The target is the translation elongation factor-like protein from unclassified Candidatus Peregrinibacteria.

Target sequence: MKTCGVCEGYFDKIEVAIIKLTGTLKVGERIIFEKIDGLFEQKVESMQINRKDVKRAKAGSDIGLKVAMKPNVGTTVYKVIQ

Starting nanobody, numbered sequentially along the chain: QVQLQESGGGLVQPGGSLRLSCAASGSTSDILVMGWYRQAPGKQRELVAAITREGNSLYADSVKGRFTISRDNAKNTVYLQMNSLKPEDTAVYYCTAQAASSPRVYWGQGTQVTVSS

A model of the two together, with the target as the first chain:
């Protein structure tokens, strides 16, 4: 696995995490992050930059990432490499 | 529902080795990430290692090069090979697993590892 970002915040009502990317991320890739009760793996179903849907984003971007569970704020987000 | 049962803990001298196993049972059709946490007396739980169904692993810095995580998907079982054990590795080790069908993370009851001369 490879680090791809850090969770900076979370909007509960829309289930979106704010991620500062440190690597490239694409829709369809799988990610892992720590939530309150352990590690959680999900597929990237959608992400946004500046409120616009994107299929990929580069290192240095701040993205809105749709998540099934709230990541711990400050946690590292890992990308599954395959 | 998924139940996790750890085994392989025990007492070992510094520099020794142990292999932990954790078998998942119940509704195990799709188990995603599996992993190991540990908790020493008076300390917070910490992630030790994790492995995806595809075999991608990560390790805490304190165990890199000494511990190896692996899994057998046909048996829904995860392993932790612990080499070059140190007294600071003394803890209760907990297995975790995430089912694909649920946001839940399942936990075992733990197995004690004690490293002492």
């Amino acid at each position: 696995m490879k680090t791809c970002g850090v969770c900076e915040g979370y909007f509960d009502k829309i289930e979106v995490a704010i991620i500062k990317l440190t690597g490239t991320l694409k829709v369809g890739e799988r990610i892992i992050f720590e939530k309150i009760d352990g590690l959680f793996e999900q597929k990237v179903e959608s992400m946004q930059i500046n409120r616009k849907d994107v299929k990929r984003a580069k290192a240095g971007s701040d993205i809105g990432l749709k998540v099934a569970m709230k990541p711990n704020v400050g946690t590292t987000v890992y990308k599954v490499i395959q | 529902q998924v139940q996790l049962q750890e085994s392989g803990g025990g007492l070992v001298q510094p520099g020794g080795s142990l292999r932990l196993s954790c078998a998942a049972s119940g509704s195990t059709s799709d188990i995603l990430v599996m992993g190991w946490y540990r908790q020493a007396p008076g300390k917070q739980r910490e992630l030790v290692a994790a492995i995806t169904r595809e075999g991608n692993s990560l390790y805490a810095d304190s165990v890199k090069g000494r511990f190896t995580i692996s899994r057998d998907n046909a048996k829904n079982t995860v392993y932790l090979q612990m080499n070059s054990l140190k007294p600071e590795d003394t803890a209760v080790y907990y297995c975790t697993a995430q089912a694909a069908s649920s946001p839940r993370v399942y936990w075992g009851q733990g197995t004690q590892v004690t490293v002492s001369s």

All structures and binding outcomes here are computed predictions, not measurements.

## Candidate 1: N56S

N56S shortens a CDR2 asparagine that rests on target V80 and hydrogen-bonds to the backbone of target I81. It is predicted to improve binding and becomes the working design. The serine bonds to the backbone of target M1 instead, perhaps a better anchor for this loop.

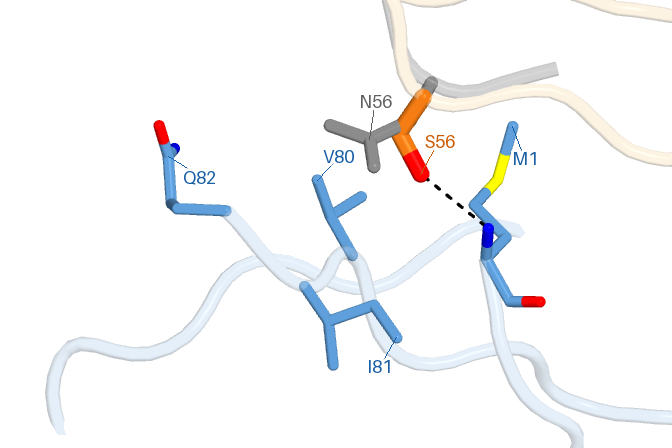
N56S, with the old side chain gray, the new one orange, and target M1, V80 and I81 blue. Here and below, any dashes link polar atoms that lie close in one sampled model; the text follows the consensus of the predictions, so the two can differ.

## Candidate 2: L32G, Q98M, V105N

In CDR1, L32G removes a side chain that grazes target R30 and E41. In CDR3, Q98M replaces a glutamine touching target F40 and E41, and V105N a valine against target G38. By the model, this candidate is more likely to bind, and all three substitutions carry forward.

N105 hydrogen-bonds to target K35 and the L39 backbone while lying against D37 and G38. M98 keeps target F40 but loses the glutamine's bond to the E41 backbone, and G32 makes no lasting contact. The asparagine's bonds are a plausible source of the gain, though no substitution is isolated here.

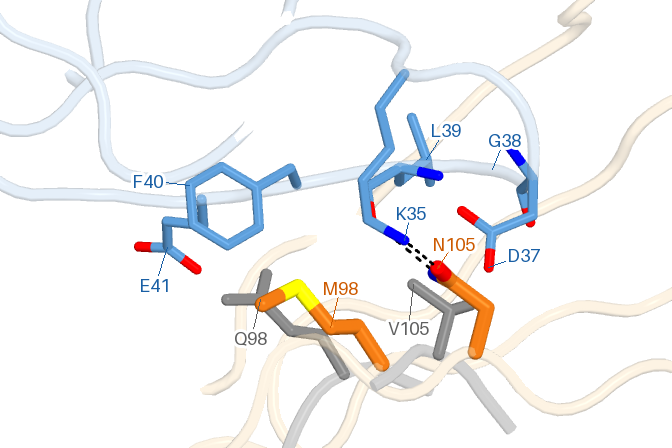
V105N and Q98M beside target K35 and D37 through E41.

## Candidate 3: G35K, Y59V, P103S

G35K and Y59V alter residues that brush target L39 and Y78, respectively. P103S replaces a proline that touches target F40 and M69 and bonds through its backbone to K35. Together they are predicted to weaken binding greatly, and no reliable complex emerges. Lysine may crowd target L39, but the cause is unresolved.

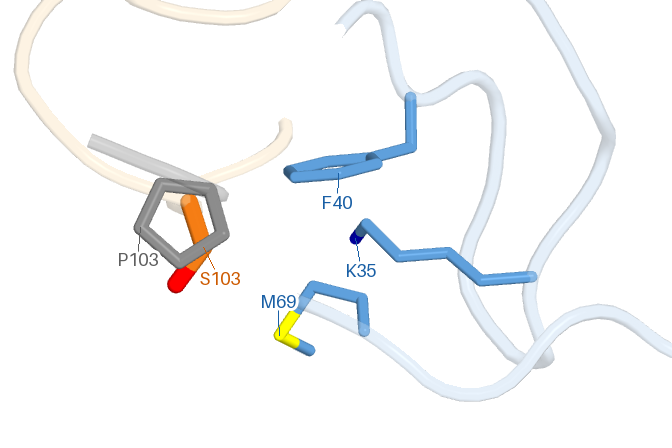
P103S laid onto the working design's pose, near target K35, F40 and M69.

## Candidate 4: A100R

A100R lengthens a CDR3 residue with no stable target contact. Predicted binding is essentially unchanged, so alanine stays. The arginine forms a salt bridge with target E41 but also approaches target R30, and the attraction and repulsion may cancel.

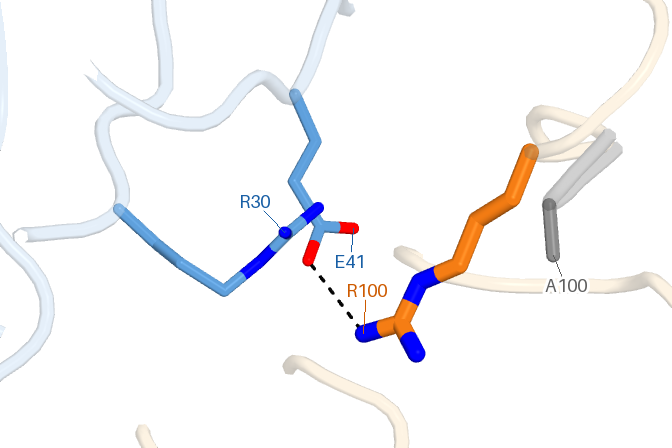
A100R with target R30 and E41.

## Candidate 5: A50L, S56Y, N105V

A50L enlarges an alanine just reaching target M1 and L39, S56Y replaces the serine bonded to M1, and N105V removes the amide bonded to target K35 and L39. The model finds this candidate far less likely to bind and cannot place it confidently. Crowding and lost hydrogen bonds could both contribute.

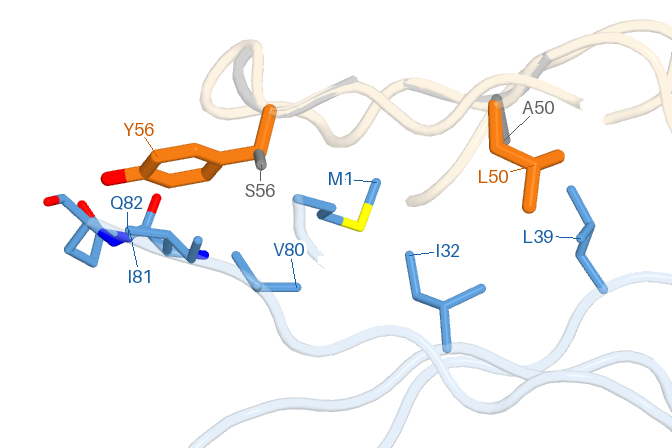
S56Y and A50L overlaid on the working design's pose, with target M1, L39 and V80.

## Candidate 6: V33Y

V33Y puts an aromatic ring where a CDR1 valine meets target L39. It is predicted to impair binding severely. With no dependable bound structure, the likeliest explanation is that tyrosine is too large for this space.

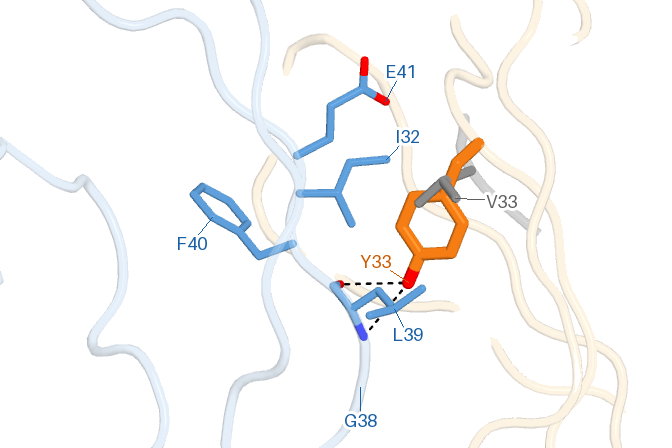
V33Y near target I32, L39 and E41.

## Candidate 7: G35T, A50V, T96S

G35T, A50V and T96S change three residues that skim target L39, with A50 also near target M1. The combination is predicted to weaken binding sharply. T35 and V50 now press on target L39, while S96 has no steady partner. Binder V33 and Y37 lose target L39 and binder L47 loses target E34, suggesting that added bulk displaces existing packing.

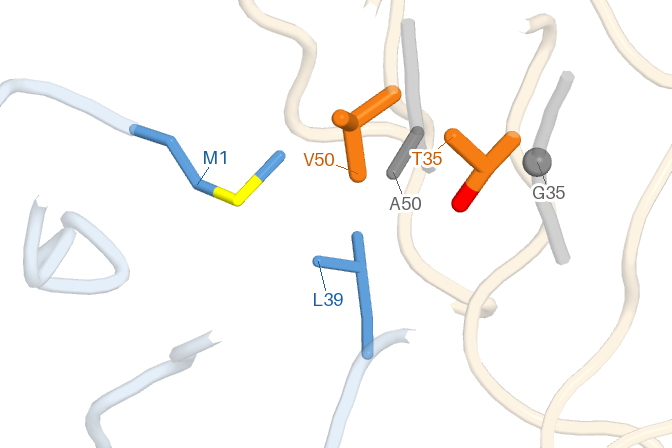
A50V and G35T with target M1 and L39.

## Candidate 8: G35D, L58A, Y59H

G35D adds a charge beside target L39, L58A trims a leucine lying on target M1 and Y78, and Y59H replaces a tyrosine grazing Y78. Binding is much less likely, by the model. A58 keeps both partners and H59 has none, while D35 meets target L39 as binder V33 and Y37 lose it. A carboxylate against leucine is probably costly, though its share is unknown.

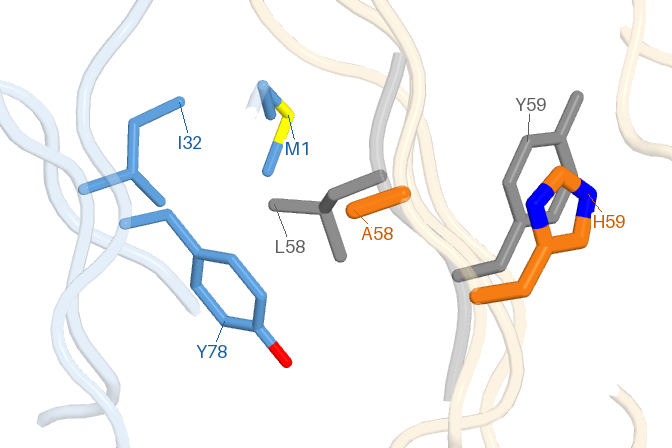
L58A and Y59H beside target M1, I32 and Y78.

## Candidate 9: L58S

L58S makes the CDR2 residue on target M1 and Y78 small and polar. This is predicted to impair binding. Serine still reaches both, but presumably covers their hydrophobic surfaces less well. Binder Y37 also loses target L39.

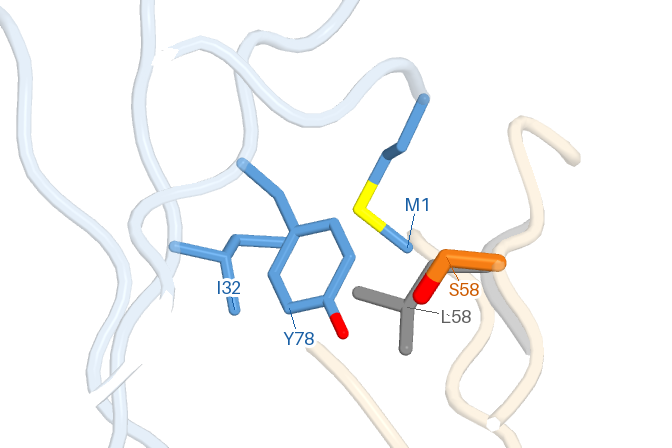
L58S with target M1, I32 and Y78.

## Candidate 10: T52S

T52S removes a methyl group from a CDR2 threonine resting on target M1. The resulting design is less likely to bind, by the model. Serine only skims target M1 and V80, so the methyl appears to provide useful packing.

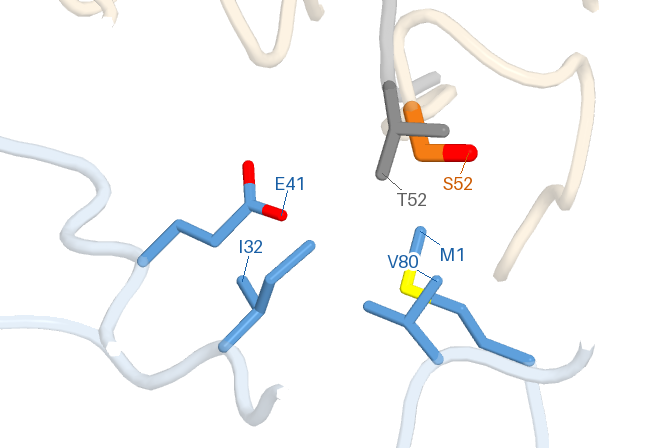
T52S near target M1 and V80.

## Candidate 11: S56R

S56R exchanges the serine bonded to the target M1 backbone for a long, charged residue. It is predicted to weaken binding. Arginine touches target V80 and Q82 and bonds to the I81 backbone, much like the original asparagine. Both comparisons suggest that a short side chain directed at M1 suits this site better.

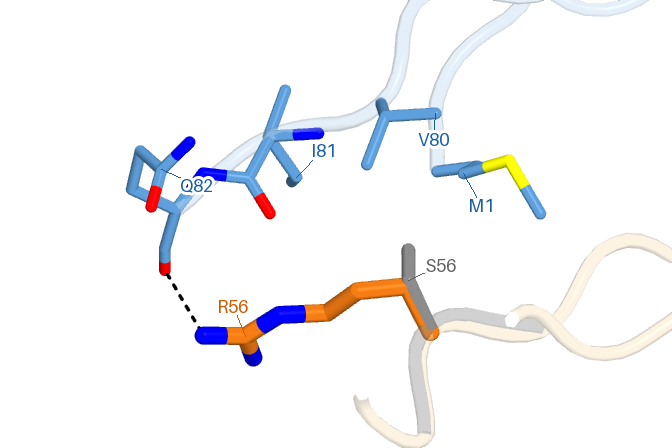
S56R with target M1, V80, I81 and Q82.

## Candidate 12: N105T

N105T replaces the asparagine that engages target K35, D37, G38 and L39. The model predicts greatly impaired binding. Threonine retains only the hydrogen bond to K35, and binder Y37 loses target L39. Polarity alone seems insufficient without the amide's reach to the target backbone.

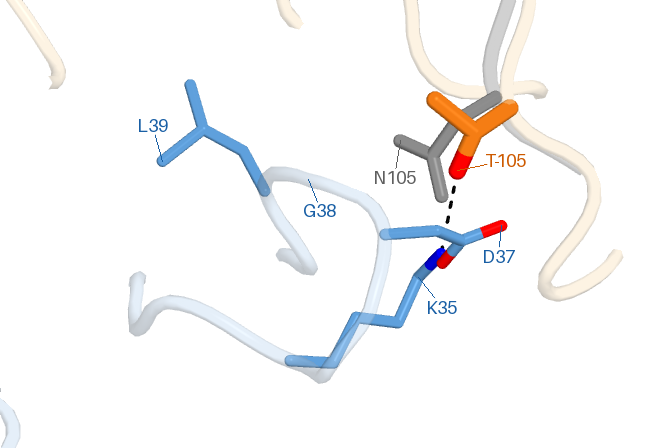
N105T beside target K35, D37, G38 and L39.

## Candidate 13: A50V

A50V adds two methyl groups to the CDR2 alanine lightly touching target M1 and L39. By the model, it is far less likely to bind. Valine packs against both, but binder V33 loses target L39 and binder L47 loses target E34. Despite new contacts elsewhere, it seems to wedge its neighbors away.

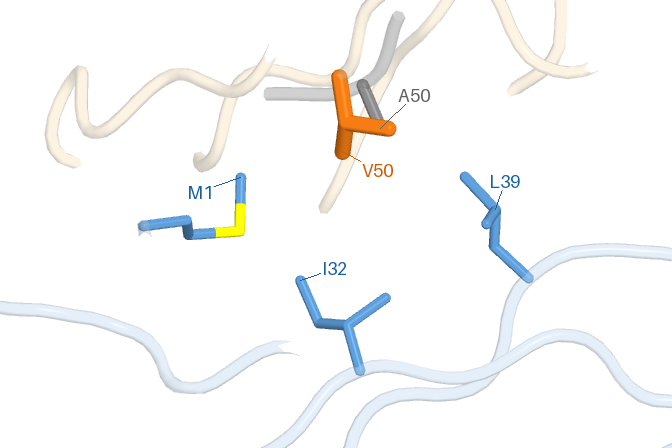
A50V with target M1, I32 and L39.

## Candidate 14: P103G

P103G removes the CDR3 proline ring that lies against target F40 and M69. It is predicted to strengthen binding and joins the working design. Glycine gives up that packing and keeps the backbone bond to target K35. The contacts do not explain the gain, though a more flexible loop might settle with less strain.

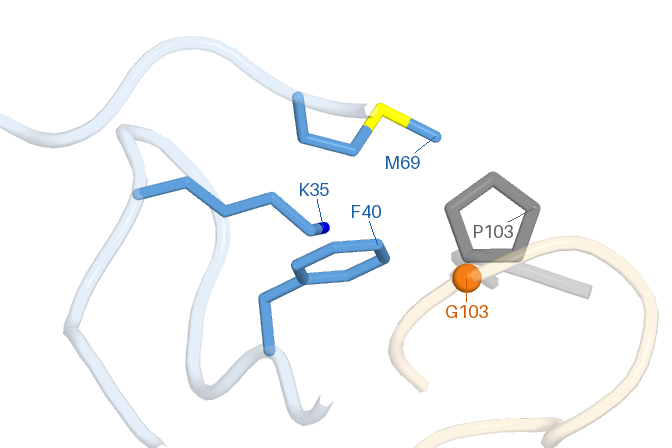
P103G near target K35, F40 and M69.

## Candidate 15: T96W, G103Y, N105Y

T96W, G103Y and N105Y put aromatics in place of a threonine grazing target L39, a glycine bonded to target K35, and the asparagine bonded to both. They are predicted to impair binding heavily. No credible pose results, possibly because the rings overcrowd CDR3 and the amide's bonds are lost.

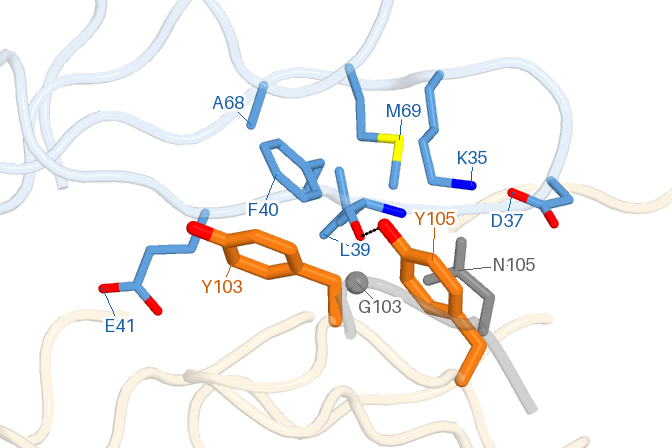
N105Y and G103Y with target K35, D37, L39, F40 and M69.

## Candidate 16: A50V with G103

A50V again enlarges the alanine bordering target M1 and L39, now in the design carrying G103. It is predicted to weaken binding, less drastically than before. Valine contacts both residues, while binder L47 again loses target E34 and binder V33 loses target I32. Space here still appears limited.

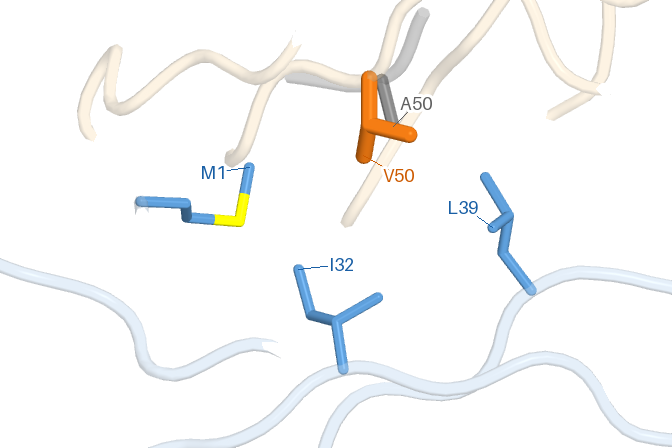
A50V beside target M1, I32 and L39.

## Candidate 17: S57E, S102T, N105K

S57E alters a residue paired backbone to backbone with target M1, S102T one that brushes target M69, and N105K the asparagine bonded to target K35 and L39. The model makes binding far less likely and gives no trustworthy complex. Lysine could be repelled by target K35, although the other substitutions may contribute.

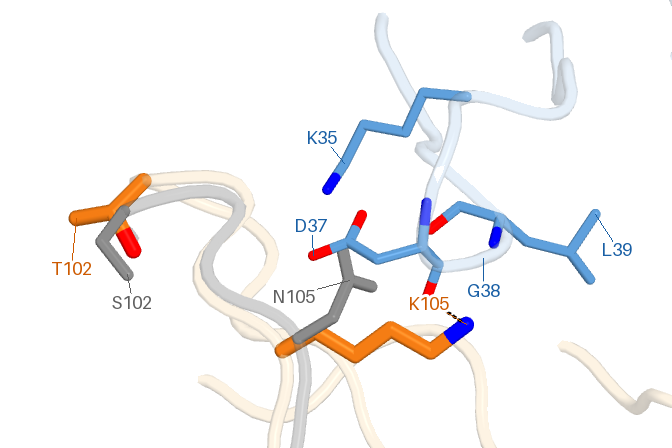
N105K and S102T with target K35, D37, G38 and L39.

## Candidate 18: S57W, M98I, S102L

S57W and S102L replace the serines at target M1 and M69, while M98I replaces the methionine on target F40 and E41. The set is predicted to weaken binding greatly. W57 preserves the backbone bond, and L102 has no lasting contact. I98 shifts to target L39 as binder V33 loses target I32 and L39, so branching at 98 may disturb the packing, though it is not tested alone.

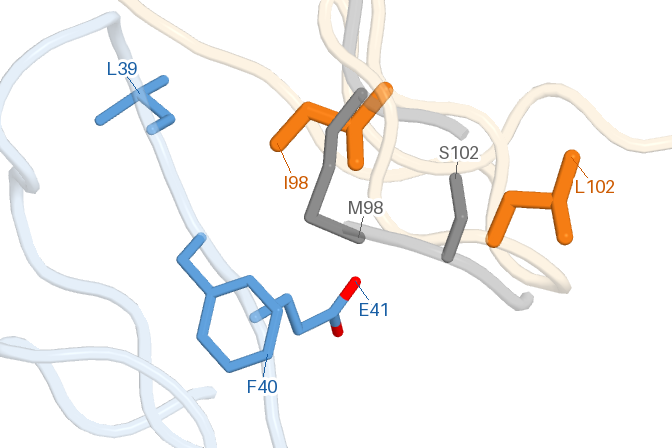
M98I and S102L near target L39, F40 and E41.

## Candidate 19: N105W

N105W places an indole where asparagine fits against target K35, D37, G38 and L39. This candidate is much less likely to bind, by the model, and has no reliable pose. Tryptophan probably can neither fit there nor reproduce the amide's bonds.

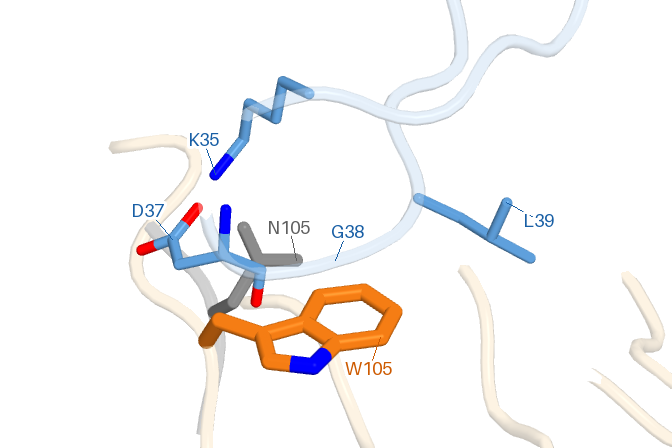
N105W with target K35, D37, G38 and L39.

## What the predictions favor

Candidate 14 is the best design overall. It carries L32G, N56S, Q98M, P103G and V105N, has a confidently modeled interface, and is predicted to be far more likely to bind than the start.

Final sequence: QVQLQESGGGLVQPGGSLRLSCAASGSTSDIGVMGWYRQAPGKQRELVAAITREGSSLYADSVKGRFTISRDNAKNTVYLQMNSLKPEDTAVYYCTAMAASSGRNYWGQGTQVTVSS

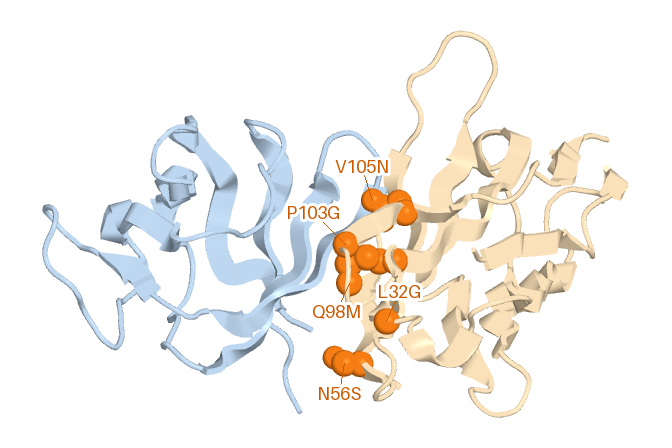
The final complex, with the target pale blue, the binder pale orange, and side chains that differ from the start as orange spheres.

The predictions favor a close hydrophobic fit around target L39, supplied by binder V33, Y37 and L47, with the latter two also engaging target E34. Beside them, M98 covers target F40 and E41. Alanine is preferred to valine at binder position 50, and glycine is the safer choice at 35, although its replacements appear only in combinations.

Along target K35 to L39, the model favors hydrogen bonds from binder N105, W107 and the backbone of position 103, where glycine does better than proline. Every candidate that replaces N105 fares far worse. Around target M1, it favors packing from binder T52 and L58, a short serine at 56, and the backbone pairing of S57.

The substitutions to avoid are those that add bulk at binder positions 33 or 50, trim 52 or 58 to serine, or remove the amide at 105. New contacts with target L39 deserve particular caution, because in these models they repeatedly come at the expense of the packing already there.